The target was the bacteriophage CI repressor N-terminal domain-containing protein from Thiovulum sp. ES.

Target sequence: MEQKEENLVKKTCRELKITQKELAEMMGVNAITPSQWITKNSIPEWADKFMNLILENKKIKTLLTHLNI

Starting nanobody (VHH), numbered sequentially along the chain: EVQLVESGGGLVQPGGSLRLSCAASGFNVENWAVAWFRQAPGKEREGVSGINDLLGSIYYADSVKGRFTISSDNAKNTVYLQMNSLRPEDTAVYYCARLPGFGLPSASESLYAYWGKGTLVTVSS

Backbone model:
């Protein structure tokens, strides 16, 4: 089975319509840190969980809006 | 560059209504905690209402509950404060602010890093 290669930093920036600099500000890290996570293909566990929780929350909020709840 | 510009202030009679606008640039209002504060003459600045649309979180100060409504228009990148049943004690300069990091909106002004210049609301006969 071929491995998926979507980088979580890029996905998060795309879904929230933000730059990597804005993401860094949201997460309280250095402005270049998200690009370093991409370049090194290595995301700390806390950052991985943070981004995934935000994305899941956005999916739920979008779903609730479409269901008029 | 993060910027916040308030508008919609003016003179209104007690019992009247006004809608304040906070036009934002440099960030998408839907993803951040944005709040309204107000400062009456001779008083400390106090939290009025705040919203983080992504988190589905809204708060109101007890003094404005039931009279004020906060909302966002993400297409216009603007946060609104609809103020109904206005009272003379609502007279103040109203400020729009954003947190520096991700989080829930708070009434604590010291947590906010980006501020507009304010818009004056006068409620008087």
């Amino acid at each position: 089975m071929e491995q998926k290669e979507e980088n979580l930093v890029k996905k998060t920036c795309r879904e929230l319509k933000i730059t990597q600099k804005e993401l860094a500000e949201m997460m309280g890290v250095n402005a270049i840190t998200p690009s370093q996570w991409i370049t090194k293909n290595s995301i700390p566990e806390w950052a991985d969980k943070f981004m995934n929780l935000i994305l899941e929350n956005k999916k739920i909020k979008t779903l609730l809006t479409h269901l008029n709840i | 560059e993060v910027q916040l510009v308030e508008s919609g202030g003016g003179l209104v009679q007690p019992g009247g209504s006004l809608r304040l606008s906070c036009a934002a640039s440099g960030f998408n209002v839907e993803n951040w905690a944005v709040a309204w504060f107000r400062q009456a003459p001779g008083k400390e600045r106090e939290g009025v209402s705040g919203i983080n649309d992504l988190l589905g979180s809204i708060y109101y100060a007890d003094s404005v509950k039931g009279r004020f409504t906060i909302s966002s228009d993400n297409a216009k990148n603007t946060v609104y404060l609809q103020m109904n049943s206005l009272r003379p004690e609502d007279t103040a300069v109203y400020y729009c602010a954003r947190l520096p990091g991700f989080g829930l909106p708070s009434a604590s002004e010291s947590l906010y890093a980006y501020w507009g210049k304010g818009t004056l609301v006068t409620v008087s006969s």

All structures and binding outcomes described here were predicted, and none was tested by experiment.

The first variant, D53W in CDR2, was predicted to bind more tightly than the starting nanobody and became the current lead. The starting design had no reliable placement on the target, whereas W53 packed against target K61 and hydrogen-bonded to it through the binder backbone. A broad indole ring can rest along the aliphatic part of a lysine, which may have helped settle the complex.

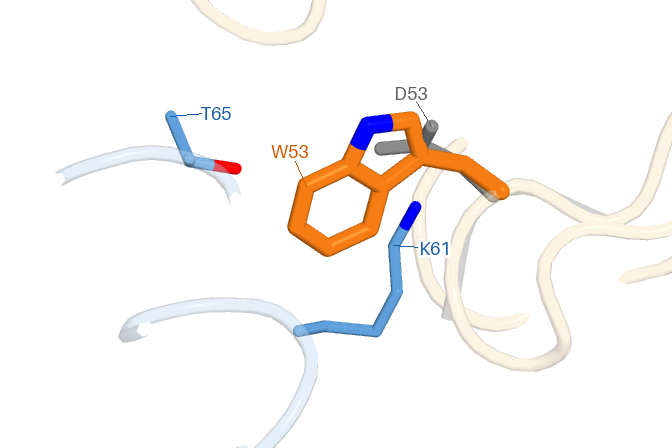
D53W beside target K61 and T65, with the old side chain in gray, the new one in orange and target residues in blue. The close-ups each come from a single predicted structure, whose polar contacts are dashed; the text goes by what most predictions agree on, which may be fewer bonds.

N28L in CDR1 increased predicted affinity and was carried forward. N28 had hydrogen-bonded to the backbone of K17, in a target loop, and leucine packed against that residue instead. Nonpolar contact with the lysine was apparently worth more than the polar bond it replaced.

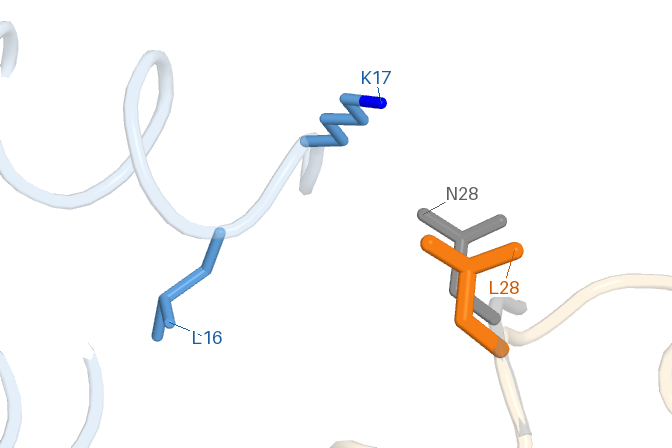
N28L with target L16 and K17.

With N31R, also in CDR1, predicted affinity decreased sharply, and the mutation was discarded. N31 had formed a hydrogen bond to the backbone of target L16, while the arginine variant could not be placed with confidence. A short amide probably suited this close approach to the main chain better than a long, charged side chain.

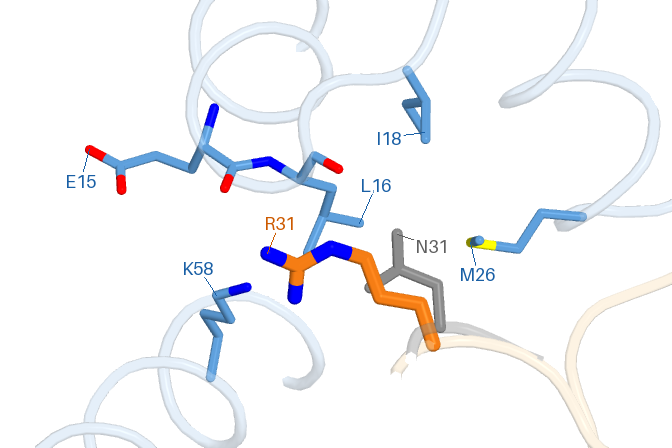
N31R laid onto the earlier design's pose, with target E15, L16, I18, M26 and K58.

E109P in CDR3 left predicted affinity about the same and was not adopted. Neither glutamate nor proline made a persistent contact with the target, which may explain why removing a charge and restricting the backbone mattered so little.

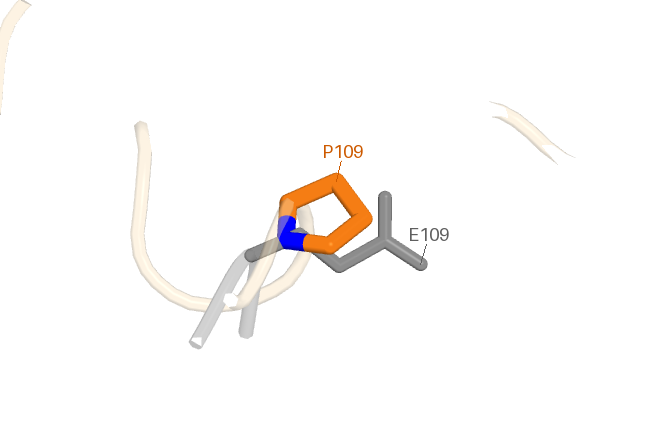
E109P, with no target residue close enough to be drawn.

The CDR2 variant L54W was predicted to bind far more weakly than the current lead, so leucine stayed. L54 had packed against target K58 and made a backbone hydrogen bond to target N57. With tryptophan, no dependable binding mode emerged, suggesting that the ring was too bulky for this spot on the target helix.

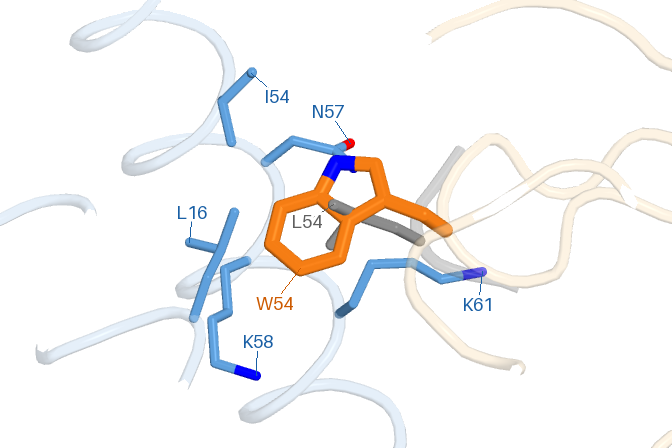
L54W with target L16, I54, N57, K58 and K61.

Predicted affinity increased with P100G in CDR3, and this variant became the current lead. Proline had only grazed target E25 and M26, and glycine kept just a marginal contact with E25. These contacts did not explain the gain, although a more flexible backbone may have let the loop settle more favorably.

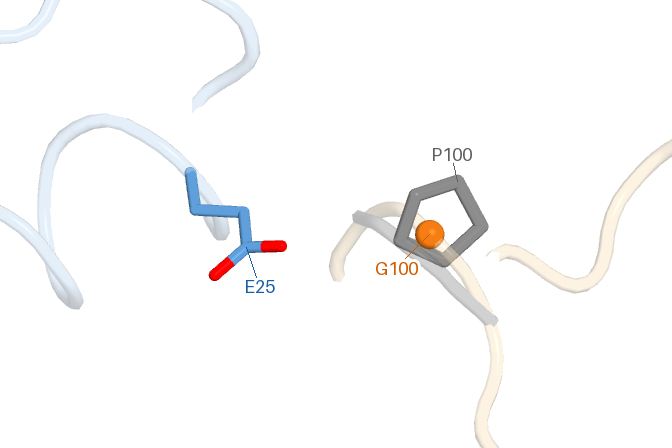
P100G with target E25.

L111K in CDR3 made no appreciable difference to predicted affinity, and leucine was retained. The position had no lasting contact with the target before or after, consistent with its tolerance of both a hydrophobic and a charged residue.

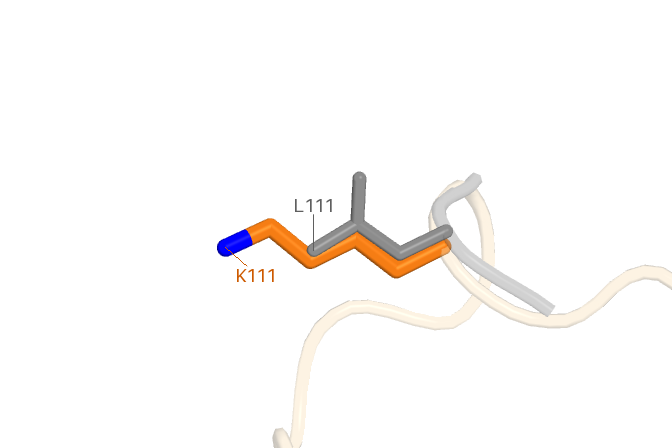
L111K, with no target residue near enough to show.

The CDR1 reversion L28N was predicted to bind more weakly and was not kept. Leucine's packing against target K17 gave way to glancing contacts with target L16 and K17, and the asparagine did not recover its earlier hydrogen bond. This supported the inference that the loop favored a nonpolar partner here.

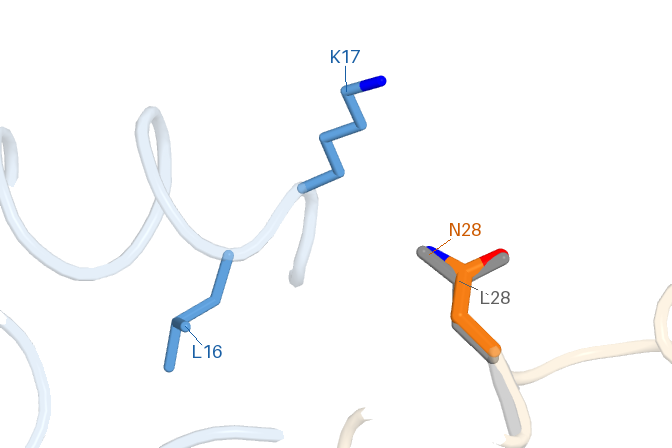
L28N with target L16 and K17.

Y114E in CDR3 decreased predicted affinity, leaving the current lead unchanged. The tyrosine had both hydrogen-bonded to and packed against E25, on a target helix, whereas glutamate made no stable contact. The shorter side chain probably lacked the reach, and its negative charge would have been a poor match for an acidic partner.

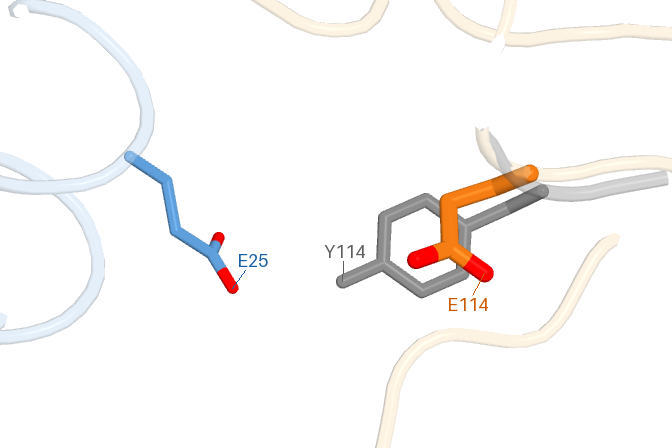
Y114E with target E25.

For W32N in CDR1, predicted binding was much weaker, and the variant was dropped. W32 had hydrogen-bonded to target E22 while lying across the helical surface formed by target E22, E25 and M26. The asparagine variant had no well-defined pose. Although an amide can donate a hydrogen bond, it was presumably too small to cover that surface.

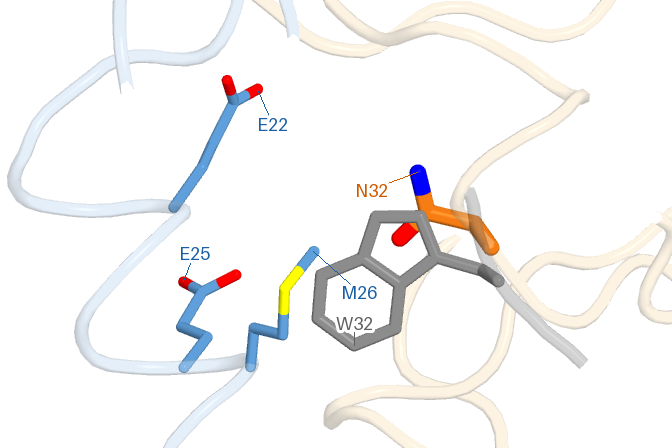
W32N with target E22, E25 and M26.

F27L/R98P/G101K, spanning CDR1 and CDR3, greatly decreased predicted affinity and was rejected. The nanobody adopted a different pose, losing both the salt bridge from R98 to target E25 and the light touch of F27 on target E22. G101 had brushed target E25 and M26, while K101 brushed only M26. Loss of the salt bridge was a plausible contributor, but the effects of the mutations could not be separated.

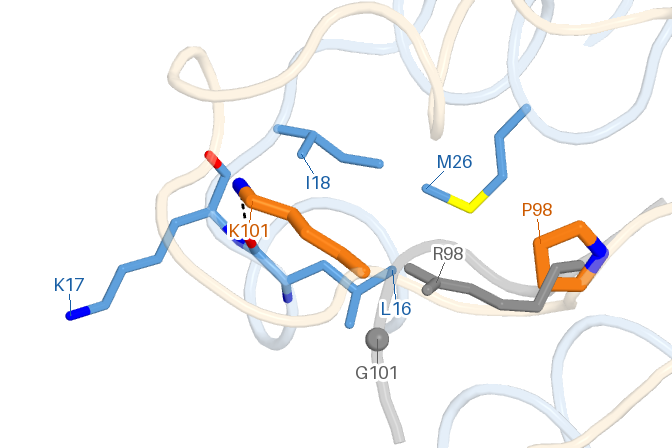
G101K and R98P, with the old binder laid onto the new pose beside target L16, K17, I18 and M26.

The CDR3 variant L104P/S106N/A113G was predicted to bind more tightly and became the current lead. None of these positions engaged the target consistently before or after, but binder L54 gained packing against target L16. The benefit may therefore have been indirect, perhaps through loop shape, and could not be assigned to any single mutation.

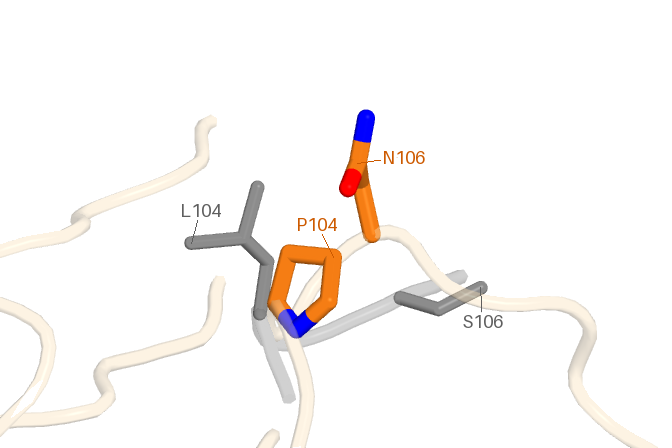
L104P and S106N, with no target residue close enough to appear.

L28V in CDR1 caused a large decrease in predicted affinity, so leucine was kept. Valine barely reached target K17, and the variant also lost the hydrogen bond from binder W32 to target E22 and the packing of binder L54 against target L16. Hydrophobicity alone thus seemed insufficient: the shorter, beta-branched side chain may have altered how the neighboring loops sat on the target.

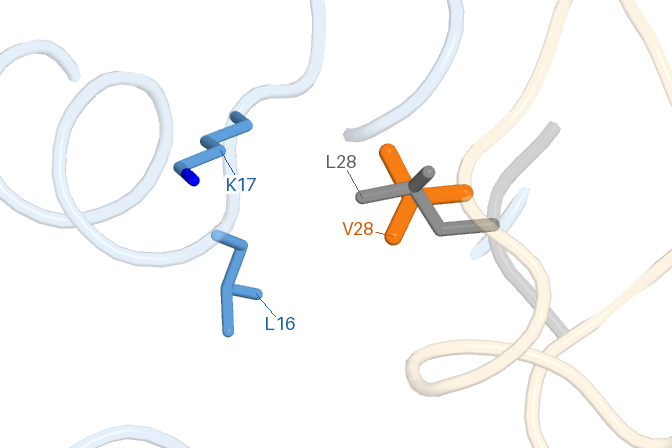
L28V with target L16 and K17.

W32R in CDR1 was predicted to bind far more weakly and was set aside. Tryptophan had contacted target E22, E25 and M26, but the arginine variant yielded no trustworthy placement. A positive charge might have complemented the glutamates, yet a flexible side chain apparently could not substitute for the broad, rigid indole.

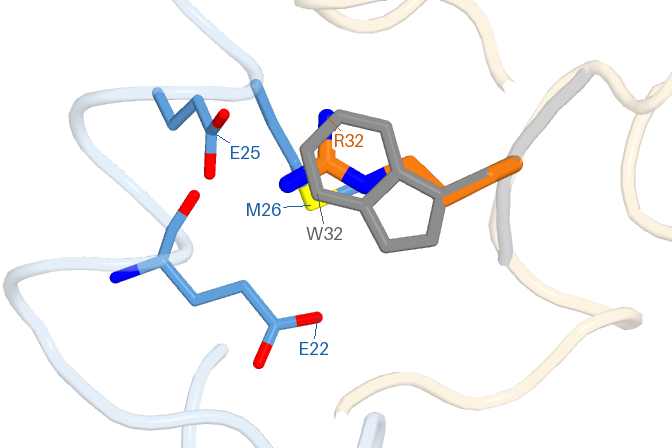
W32R laid onto the earlier design's pose, with target E22, E25 and M26.

With W32F, predicted affinity decreased steeply, and tryptophan again remained. Phenylalanine kept the packing against target M26 but lost the hydrogen bond to target E22 and the packing against E22 and E25. Binder L54 also exchanged its packing against target L16 and N57 for contact with target I54. Together, the substitutions at position 32 suggested a need for both the large ring and the NH donor of tryptophan.

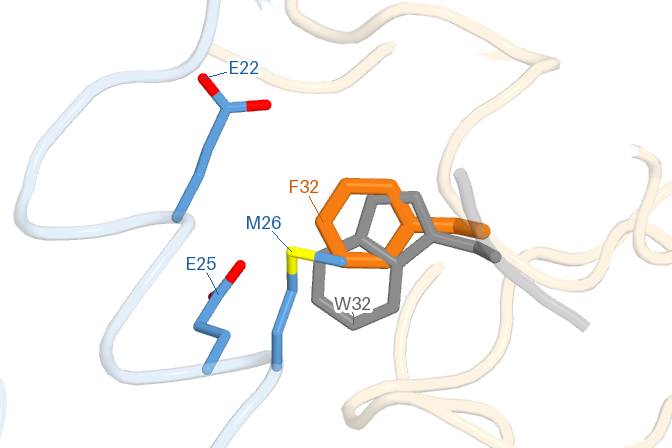
W32F with target E22, E25 and M26.

The CDR2 variant W53G was predicted to bind much more weakly and was not carried forward. In the current lead, W53 contacted target K61 through packing alone; glycine lost this and made a backbone hydrogen bond to K61 instead. Neighboring binder L54 lost its packing against target L16, N57 and K58 while gaining target I54. The indole therefore appeared to matter more than the backbone bond, possibly because it also held the adjacent leucine in position.

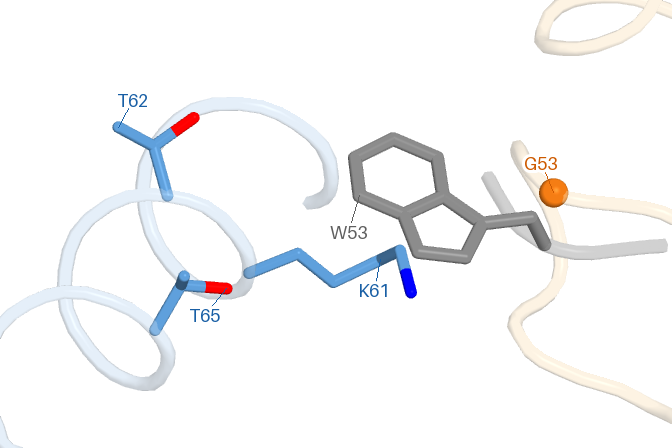
W53G with target K61, T62 and T65.

The best design overall was N28L/D53W/P100G/L104P/S106N/A113G, which had a confidently modelled interface and was predicted to bind far more tightly than the starting nanobody.

Final sequence: EVQLVESGGGLVQPGGSLRLSCAASGFLVENWAVAWFRQAPGKEREGVSGINWLLGSIYYADSVKGRFTISSDNAKNTVYLQMNSLRPEDTAVYYCARLGGFGPPNASESLYGYWGKGTLVTVSS

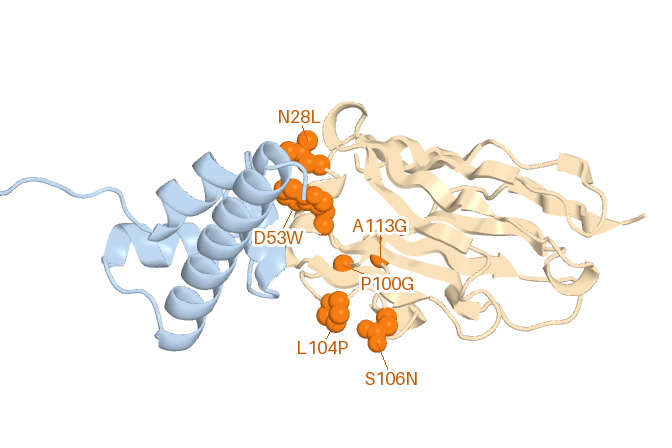
The whole final complex, with the target in pale blue, the binder in pale orange and side chains that differ from the start as orange spheres.

Overall, the predictions favored nonpolar side chains against the target's lysines, with leucine at binder position 28 against K17 and tryptophan at 53 against K61. They also favored leucine at 54 against target L16, N57 and K58, and a compact asparagine at 31 bonded to the target L16 backbone. The target's E22, E25 and M26 patch was best served by aromatic hydrogen-bond donors, tryptophan at 32 and tyrosine at 114, accompanied by a salt bridge from binder R98 to E25. In the final model, binder E30 also formed a salt bridge with target K58, and binder F102 packed against target M26, F50 and I54 while sharing a main-chain hydrogen bond with M26, although neither position was varied.

Glycine at 100 and the combined L104P/S106N/A113G mutations were favored despite little or no direct contact. The predictions argued against replacing W32, shortening the side chains at 28 or 53, enlarging those at 31 or 54, placing an acid at 114 opposite target E25, and combining F27L/R98P/G101K.